Fitting a nanobody to a helix and loop surface of a UspA domain

The site on this UspA domain-containing protein from Bacillaceae poses a problem of mixed chemistry. Its helices and loops display aromatic and aliphatic side chains right beside glutamates and amides, so a binder has to cover greasy surface without stranding polar groups away from water. All structures and effects on binding described here are computed, not measured.

The target sequence is: MSKKIIVPIDDSIHSHHALQFALKIAKEMDGEIVIVNVQPNLFTPNIQRFIAKGEIQQYLQQMADEILEKASELISEEDVQVEKIVRIGIPKVEITKLAKELNAHQIVMGSRGMGPVKSAVLGSVSIGVLQLTPCPVTIVP

The starting nanobody is: QLQLVESGGGLVQAGGSMRLSCAASRNIKNDAVGWHRQAPGKQRELVAKIIGDSISYADSVKGRFTISRDNTKNTVYLQMNSLKVEDTAVYYCAALSPRRGLLYWGQGTQVTVSS

Structure prediction before any mutation:
């Protein structure tokens, strides 16, 4: 039985609100929080003419670490275990793949991410996760 | 969208100095930035780049060229000293948007070094 709650984080206020909500759930079920940041795949020939492969990896890791560290500080004083995971790829694919790998209890995510603010109810990542998810998803406004 | 506009190129005698500027249409504080050049009949090559806190140069320009960035002006510079005829090329500014994973190029500025 998995007590892991996956929370995708992208430095947006919506993802941080989702994290705070996930904390409440995790406390009630004696669960764990797994925060995940998905970085874009920059290992393309066009980009590699500008940045070497090893430099790309370091660059992506640095950006992901900053995002996840900031998010984890929001709950650092809480009595809940938190794991940080970095993935490279398409957000909806990597988030749902991680949920399957961990046999996650649920995914808790914001309704929108870092994209332009619009009147749309759900962002493209949230819609994609709902279409592919192997477990329940909680959308936090 | 990001637009990059190079300026500062022109004709200079060997041994001279020149500074190129690259104006960005938005804040590029977190972008990886750099300069490339393309001489006639040759492929475009890296000259200098800034990635995070790391600055690097092509061997052919080390000690002569300096890349810098002024984030308050959204501008990237290339200071070129001790210019050689071999430095003659079209110089292109590049920026990689980390969040979008997109690489942008300017239109280029011609640098011609005469003997």
């Amino acid at each position: 039985m998995s007590k892991k709650i996956i929370v995708p984080i992208d430095d947006s206020i919506h993802s941080h609100h989702a994290l705070q909500f996930a904390l409440k759930i995790a406390k009630e079920m004696d669960g764990e929080i797994v925060i995940v940041n998905v970085q874009p795949n920059l290992f393309t020939p066009n980009i590699q003419r500008f940045i070497a492969k090893g430099e790309i990896q370091q660059y992506l890791q640095q950006m992901a670490d900053e995002i996840l560290e900031k998010a984890s500080e929001l709950i650092s004083e809480e009595d809940v275990q938190v794991e940080k995971i970095v993935r490279i790829g398409i957000p909806k694919v990597e988030i749902t793949k991680l949920a399957k790998e961990l046999n996650a209890h649920q995914i808790v995510m914001g309704s929108r991410g870092m994209g332009p603010v619009k009147s749309a109810v759900l962002g493209s990542v949230s819609i994609g996760v709902l279409q592919l998810t192997p477990c329940p998803v909680t959308i936090v406004p | 969208q990001l637009q990059l506009v190079e300026s500062g190129g022109g004709l200079v005698q060997a041994g001279g100095s020149m500074r190129l500027s690259c104006a960005a249409s938005r804040n590029i504080k977190n972008d990886a930035v750099g300069w490339h050049r393309q001489a006639p009949g040759k492929q475009r090559e890296l000259v200098a780049k800034i990635i995070g806190d790391s600055i690097s140069y092509a061997d052919s320009v080390k000690g002569r060229f300096t890349i810098s960035r002024d984030n308050t002006k959204n501008t990237v510079y290339l200071q070129m000293n001790s210019l050689k005829v071999e430095d003659t090329a079209v110089y292109y500014c590049a920026a990689l948007s980390p969040r979008r994973g997109l690489l942008y190029w300017g239109q280029g500025t011609q640098v011609t070094v005469s003997s």

Numbering runs sequentially along each chain, with no antibody scheme. At the outset, binder H36, A94, L96 and L103 gather around target F50, while binder N30, A32, I51 and P98 meet target Y59. Binder K49 forms a salt bridge with target E55. Each variant is made from the best design so far and compared with it.

The first variant, S56M, changes a CDR2 serine that only grazes target E55. It ranks about the same and is not kept. The methionine also just brushes E55, so the longer side chain apparently finds nothing more to grip.

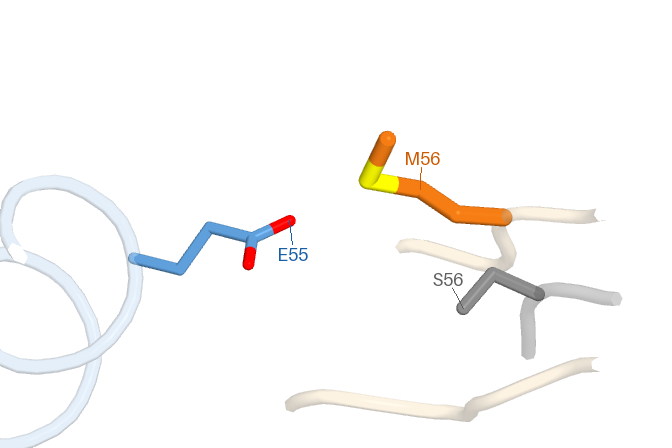
S56M beside target E55, with the old side chain gray, the new one orange and the target blue. Dashes in these pictures mark polar contacts in a single prediction; the text follows the consensus of the predictions, so the two can differ.

I51V+D53T+P98K alters CDR2 and CDR3 together. Binder I51 lies against target I51, E55 and Y59, binder D53 has no steady partner, and binder P98 rests on target Y59 and M63. The variant ranks better and is carried forward. The valine keeps target I51 and Y59, and the threonine hydrogen bonds to target Q62. The lysine adds a hydrogen bond to target Q39 and contact with P40 and L60. Any of these could contribute, and this comparison cannot separate them.

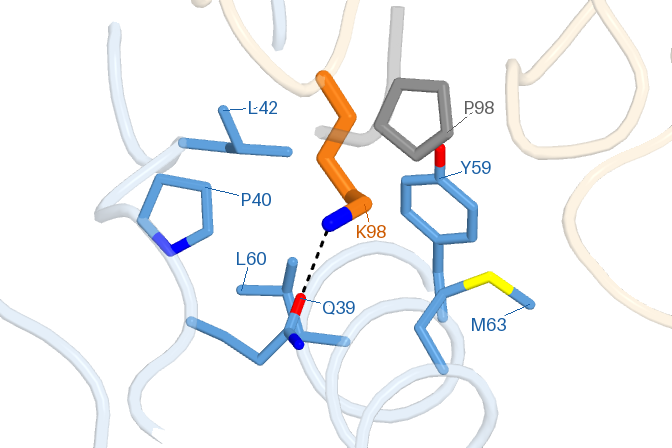
P98K among target Q39, P40, L42, Y59, L60 and M63.

G101R replaces a CDR3 glycine that skims target L42 and I47. Predicted affinity rises, and the arginine stays. It lies along target P40 and L42 and hydrogen bonds to the backbone of N41. Arginine probably suits this loop because its aliphatic stem can cover nonpolar surface while its tip donates to a carbonyl.

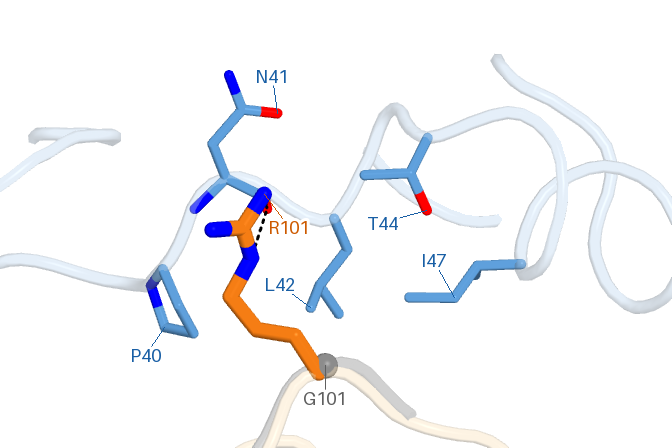
G101R with target P40, N41, L42, T44 and I47.

In V51I+G52F+R101E, the outgoing valine touches target I51 and Y59, the glycine sits lightly by target Y59 and Q62, and the arginine holds the loop around target N41. The combination ranks far worse and is dropped. The phenylalanine reaches target Q62, M63 and E66, but binder T53 loses its backbone hydrogen bond to Q62. The glutamate still covers target P40 and L42 without bonding to N41. The lost hydrogen bonds may outweigh the added packing.

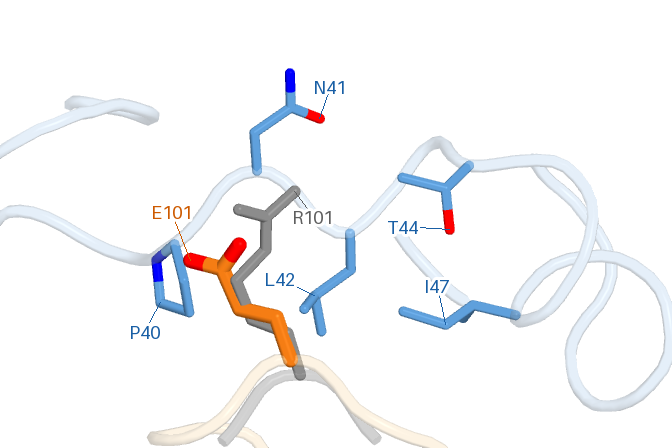
R101E near target P40, N41, L42, T44 and I47.

N30Y+V33Y puts two aromatic rings into CDR1. Binder N30 makes a backbone hydrogen bond to target Y59 and touches M63, while binder V33 hardly meets target F50. The pair is predicted to be harmless, though no better, and is left behind. Y30 has no stable contact and Y33 remains marginal. Neighbouring binder D31 takes up contact with target Y59, which may compensate for the losses.

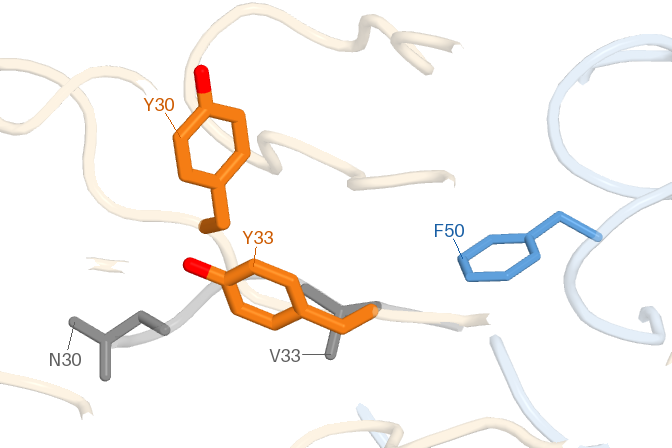
N30Y+V33Y with target F50, the old binder laid onto the new pose.

V33L+L96F+K98A changes that same marginal valine, the leucine resting on target I47, and the lysine spanning target Q39, P40, L42, Y59 and L60. Predicted affinity falls sharply, and the variant is discarded. The complex cannot be modelled reliably, so there are no new contacts to interpret. Crowding at binder position 96 or lost packing at 98 is possible, but both are guesses.

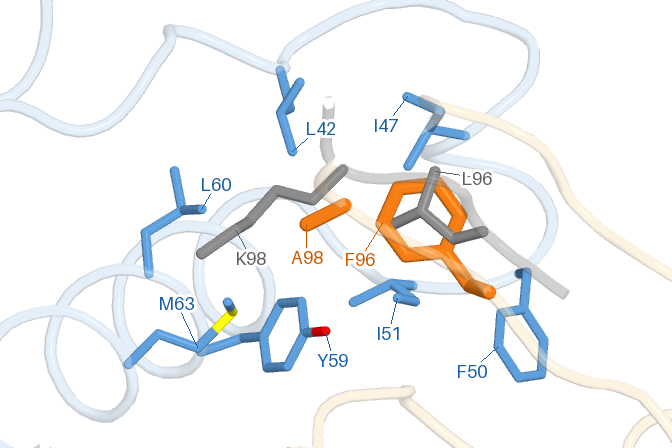
K98A and L96F with target L42, I47, F50, I51, Y59, L60 and M63.

K98P restores the original proline, removing the lysine that bonds to target Q39 and stretches across P40, L42, Y59 and L60. This ranks better and becomes the best design so far. The proline touches just target Y59 and M63, and binder A32 gains packing against Y59. A rigid ring may brace CDR3 in a useful shape, whereas a lysine pays to be immobilized. The earlier triple mutation therefore probably gained despite its lysine.

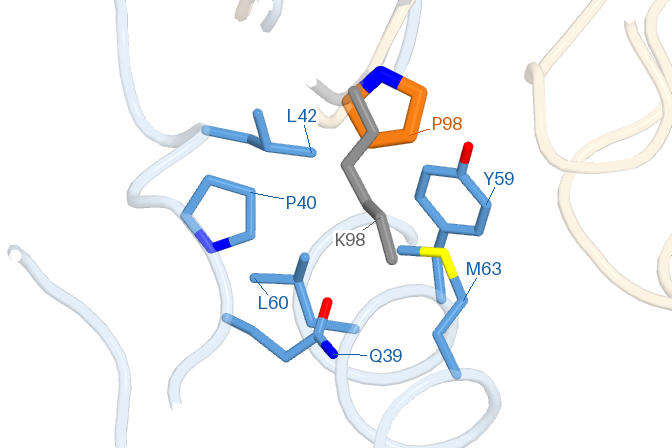
K98P among target Q39, P40, L42, Y59, L60 and M63.

G34K adds a long, charged side chain where a CDR1 glycine lies just within reach of target F50. The mutation is predicted to be very harmful, so glycine stays. The lysine contacts F50 and hydrogen bonds to its backbone, but binder H36 loses its packing there and binder K49 loses its own bond to that backbone. The newcomer seems to displace established partners while bringing charge into a greasy space.

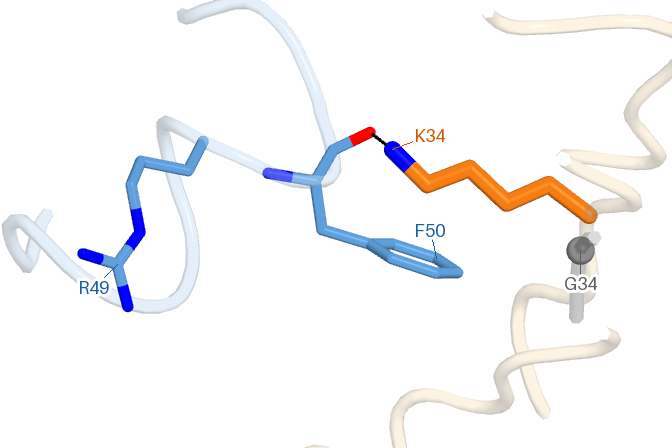
G34K beside target R49 and F50.

V51F+L96V enlarges the valine that meets target I51 and Y59 and shortens the leucine that meets target I47 and F50. It ranks far worse and is rejected. No dependable binding geometry emerges, so contacts cannot explain the result. The ring may be too large or the valine too short, even though both are hydrophobic.

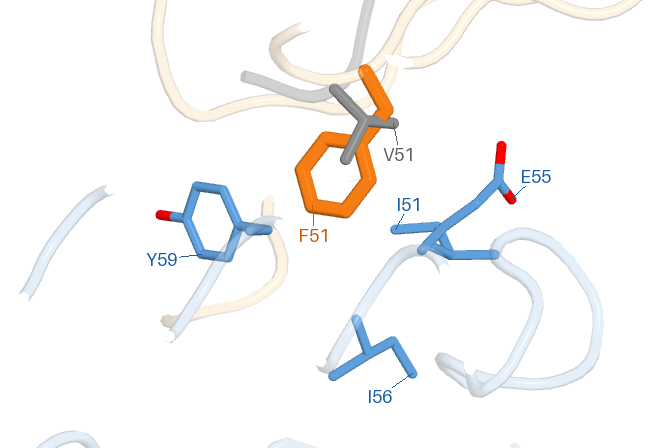
V51F with target I51, E55, I56 and Y59.

N30D swaps an amide for an acid at a residue that holds target Y59 through a backbone hydrogen bond. Predicted affinity is essentially unchanged, and asparagine is retained. Aspartate makes the same bond, as one would expect if the main chain does the work.

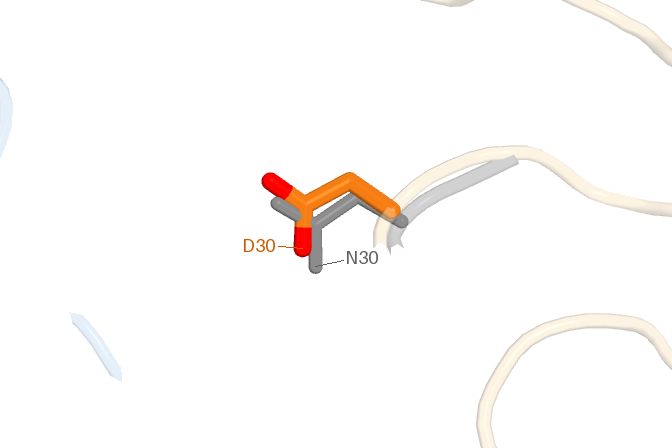
N30D, with no target residue close enough to be drawn.

N30D+T53H+S56Y repeats that swap and also replaces the threonine bonded to target Q62 and the serine at the fringe of target E55. The ranking holds level, and none of the three is adopted. D30 keeps its bond to target Y59. The histidine keeps the backbone bond to target Q62 and gains a hydrogen bond to E66, while the tyrosine leans on E55. These additions may be too exposed to water to earn much.

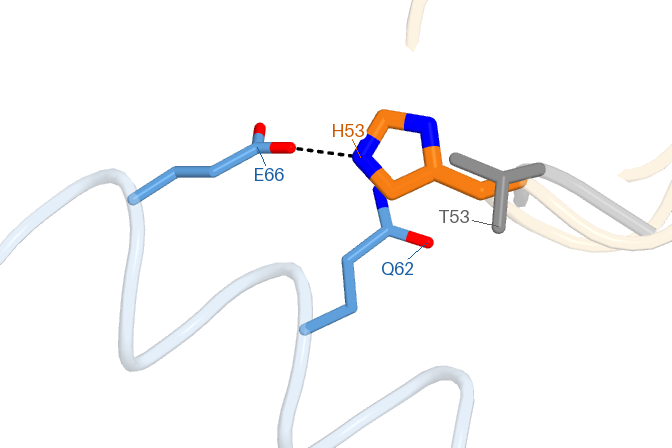
T53H with target Q62 and E66.

R99E+L103F changes a CDR3 arginine that brushes target M114 and G115 and a leucine that sits on target F50. The pair is predicted to be helpful, and both mutations are carried forward. The glutamate has no steady partner. The phenylalanine spreads across target I47, F50 and I51, and binder W105 joins it on F50, although binder A94 and L96 let go of that ring. Broader cover of this hydrophobic patch is the likelier cause, but the charge reversal is not tested alone.

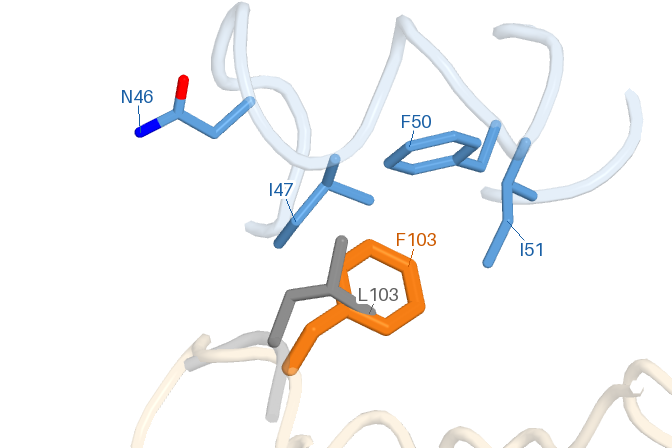
L103F against target N46, I47, F50 and I51.

T53D returns to aspartate where threonine lies against target Q62 and makes both backbone and side-chain hydrogen bonds. It ranks much the same, so threonine remains. Aspartate keeps the packing and the backbone bond, suggesting that the side-chain bond is dispensable. By elimination, I51V becomes a plausible source of the gain from I51V+D53T+P98K, though the background has since changed.

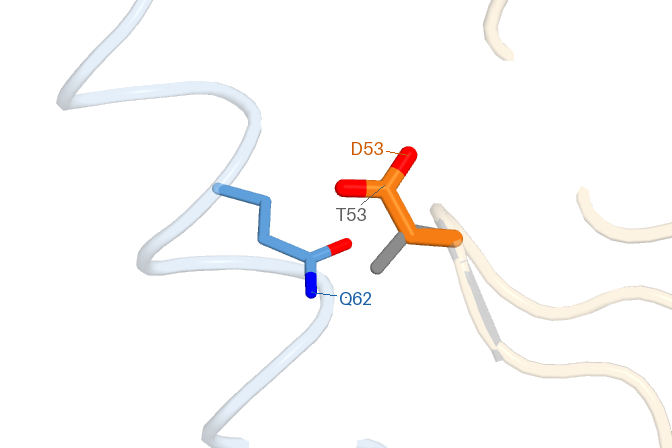
T53D beside target Q62.

R101E, now on its own, reverses the charge of the residue that covers target P40 and L42 and bonds to the N41 backbone. Predicted affinity falls, and arginine is kept. Glutamate preserves the packing but cannot donate the hydrogen bond. Since glycine also ranks below arginine here, the donor group, perhaps along with its positive charge, appears to matter.

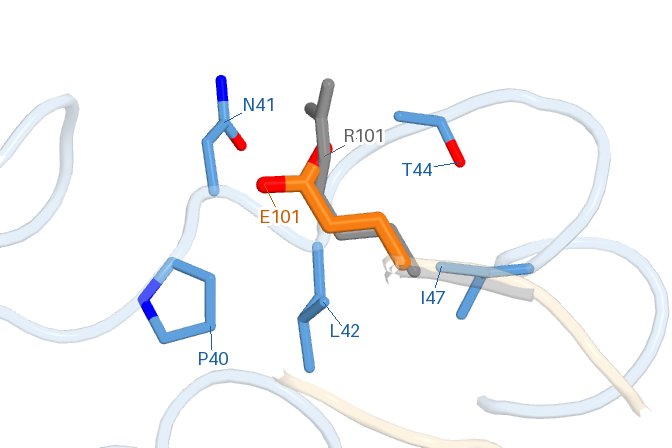
R101E with target P40, N41, L42, T44 and I47.

D31S+R101E+F103L combines that reversal with changes to an aspartate in glancing contact with target Y59 and the phenylalanine covering target I47, F50 and I51. This variant ranks far worse and is set aside. The serine stays peripheral, the glutamate leaves target P40 and L42, and the leucine reaches only target F50, which binder W105 no longer touches. The drop exceeds that of R101E alone, consistent with a role for the aromatic ring, although D31S could contribute.

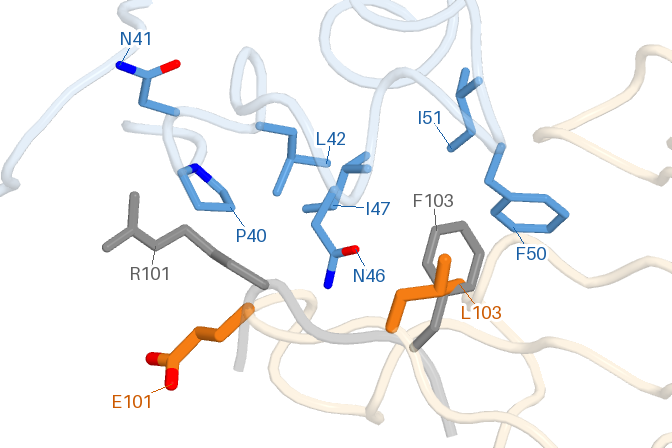
F103L and R101E with target P40, N41, L42, N46, I47, F50 and I51.

G52M gives a side chain to the CDR2 glycine that faintly contacts target Y59 and Q62. It is predicted to be harmful and is not kept. The methionine lies against target Q58, Y59 and Q62, but binder A32 and T53 lose their backbone hydrogen bonds, and binder V51 parts from target I51. The variant containing G52F also loses the T53 bond, so bulk here probably pries the neighbouring backbone off the helix.

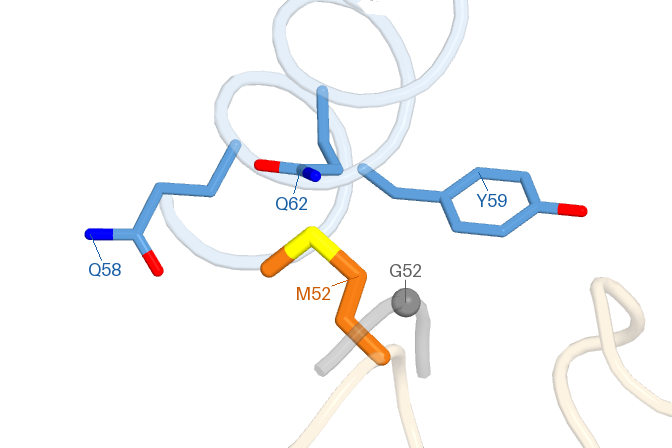
G52M with target Q58, Y59 and Q62.

The best design overall is I51V+D53T+R99E+G101R+L103F. It ranks far better than the starting nanobody, and its interface is predicted with confidence.

Its sequence is: QLQLVESGGGLVQAGGSMRLSCAASRNIKNDAVGWHRQAPGKQRELVAKIVGTSISYADSVKGRFTISRDNTKNTVYLQMNSLKVEDTAVYYCAALSPERRLFYWGQGTQVTVSS

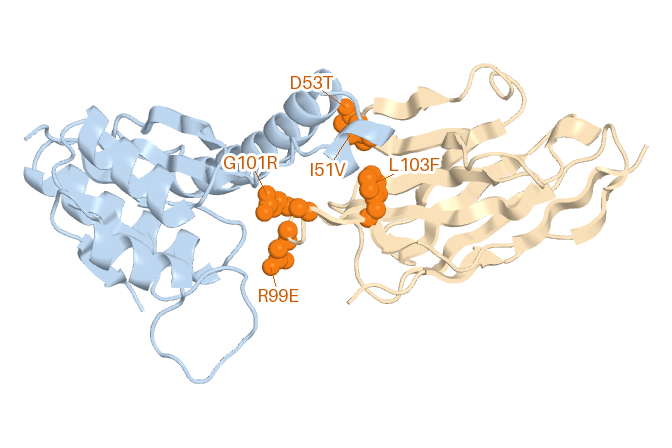
The whole final complex, with the target pale blue, the binder pale orange and side chains that differ from the start as orange spheres.

The predictions favor a binder that covers target I47, F50 and I51 with well-fitted, largely nonpolar side chains: an aromatic at binder position 103, supported by L96, H36 and W105. At the target loop from P40 to L42, they favor arginine at binder position 101, which both packs and donates a hydrogen bond. Along the helix bearing target Y59, Q62 and M63, the preferred design uses compact binder residues, V51, G52 and P98, with backbone hydrogen bonds at positions 30, 32 and 53. Binder K29 and K49 form salt bridges with target E66 and E55, respectively.

Binder positions 30, 53 and 56 are predicted to tolerate several side chains. The predictions argue against bulk in place of binder G34 or G52 and against an acid at 101. Less certainly, because those mutations come in combinations, they also argue against enlarging V51 or resizing L96. On this surface, extra contacts appear to be a poor trade when they cost an existing backbone hydrogen bond.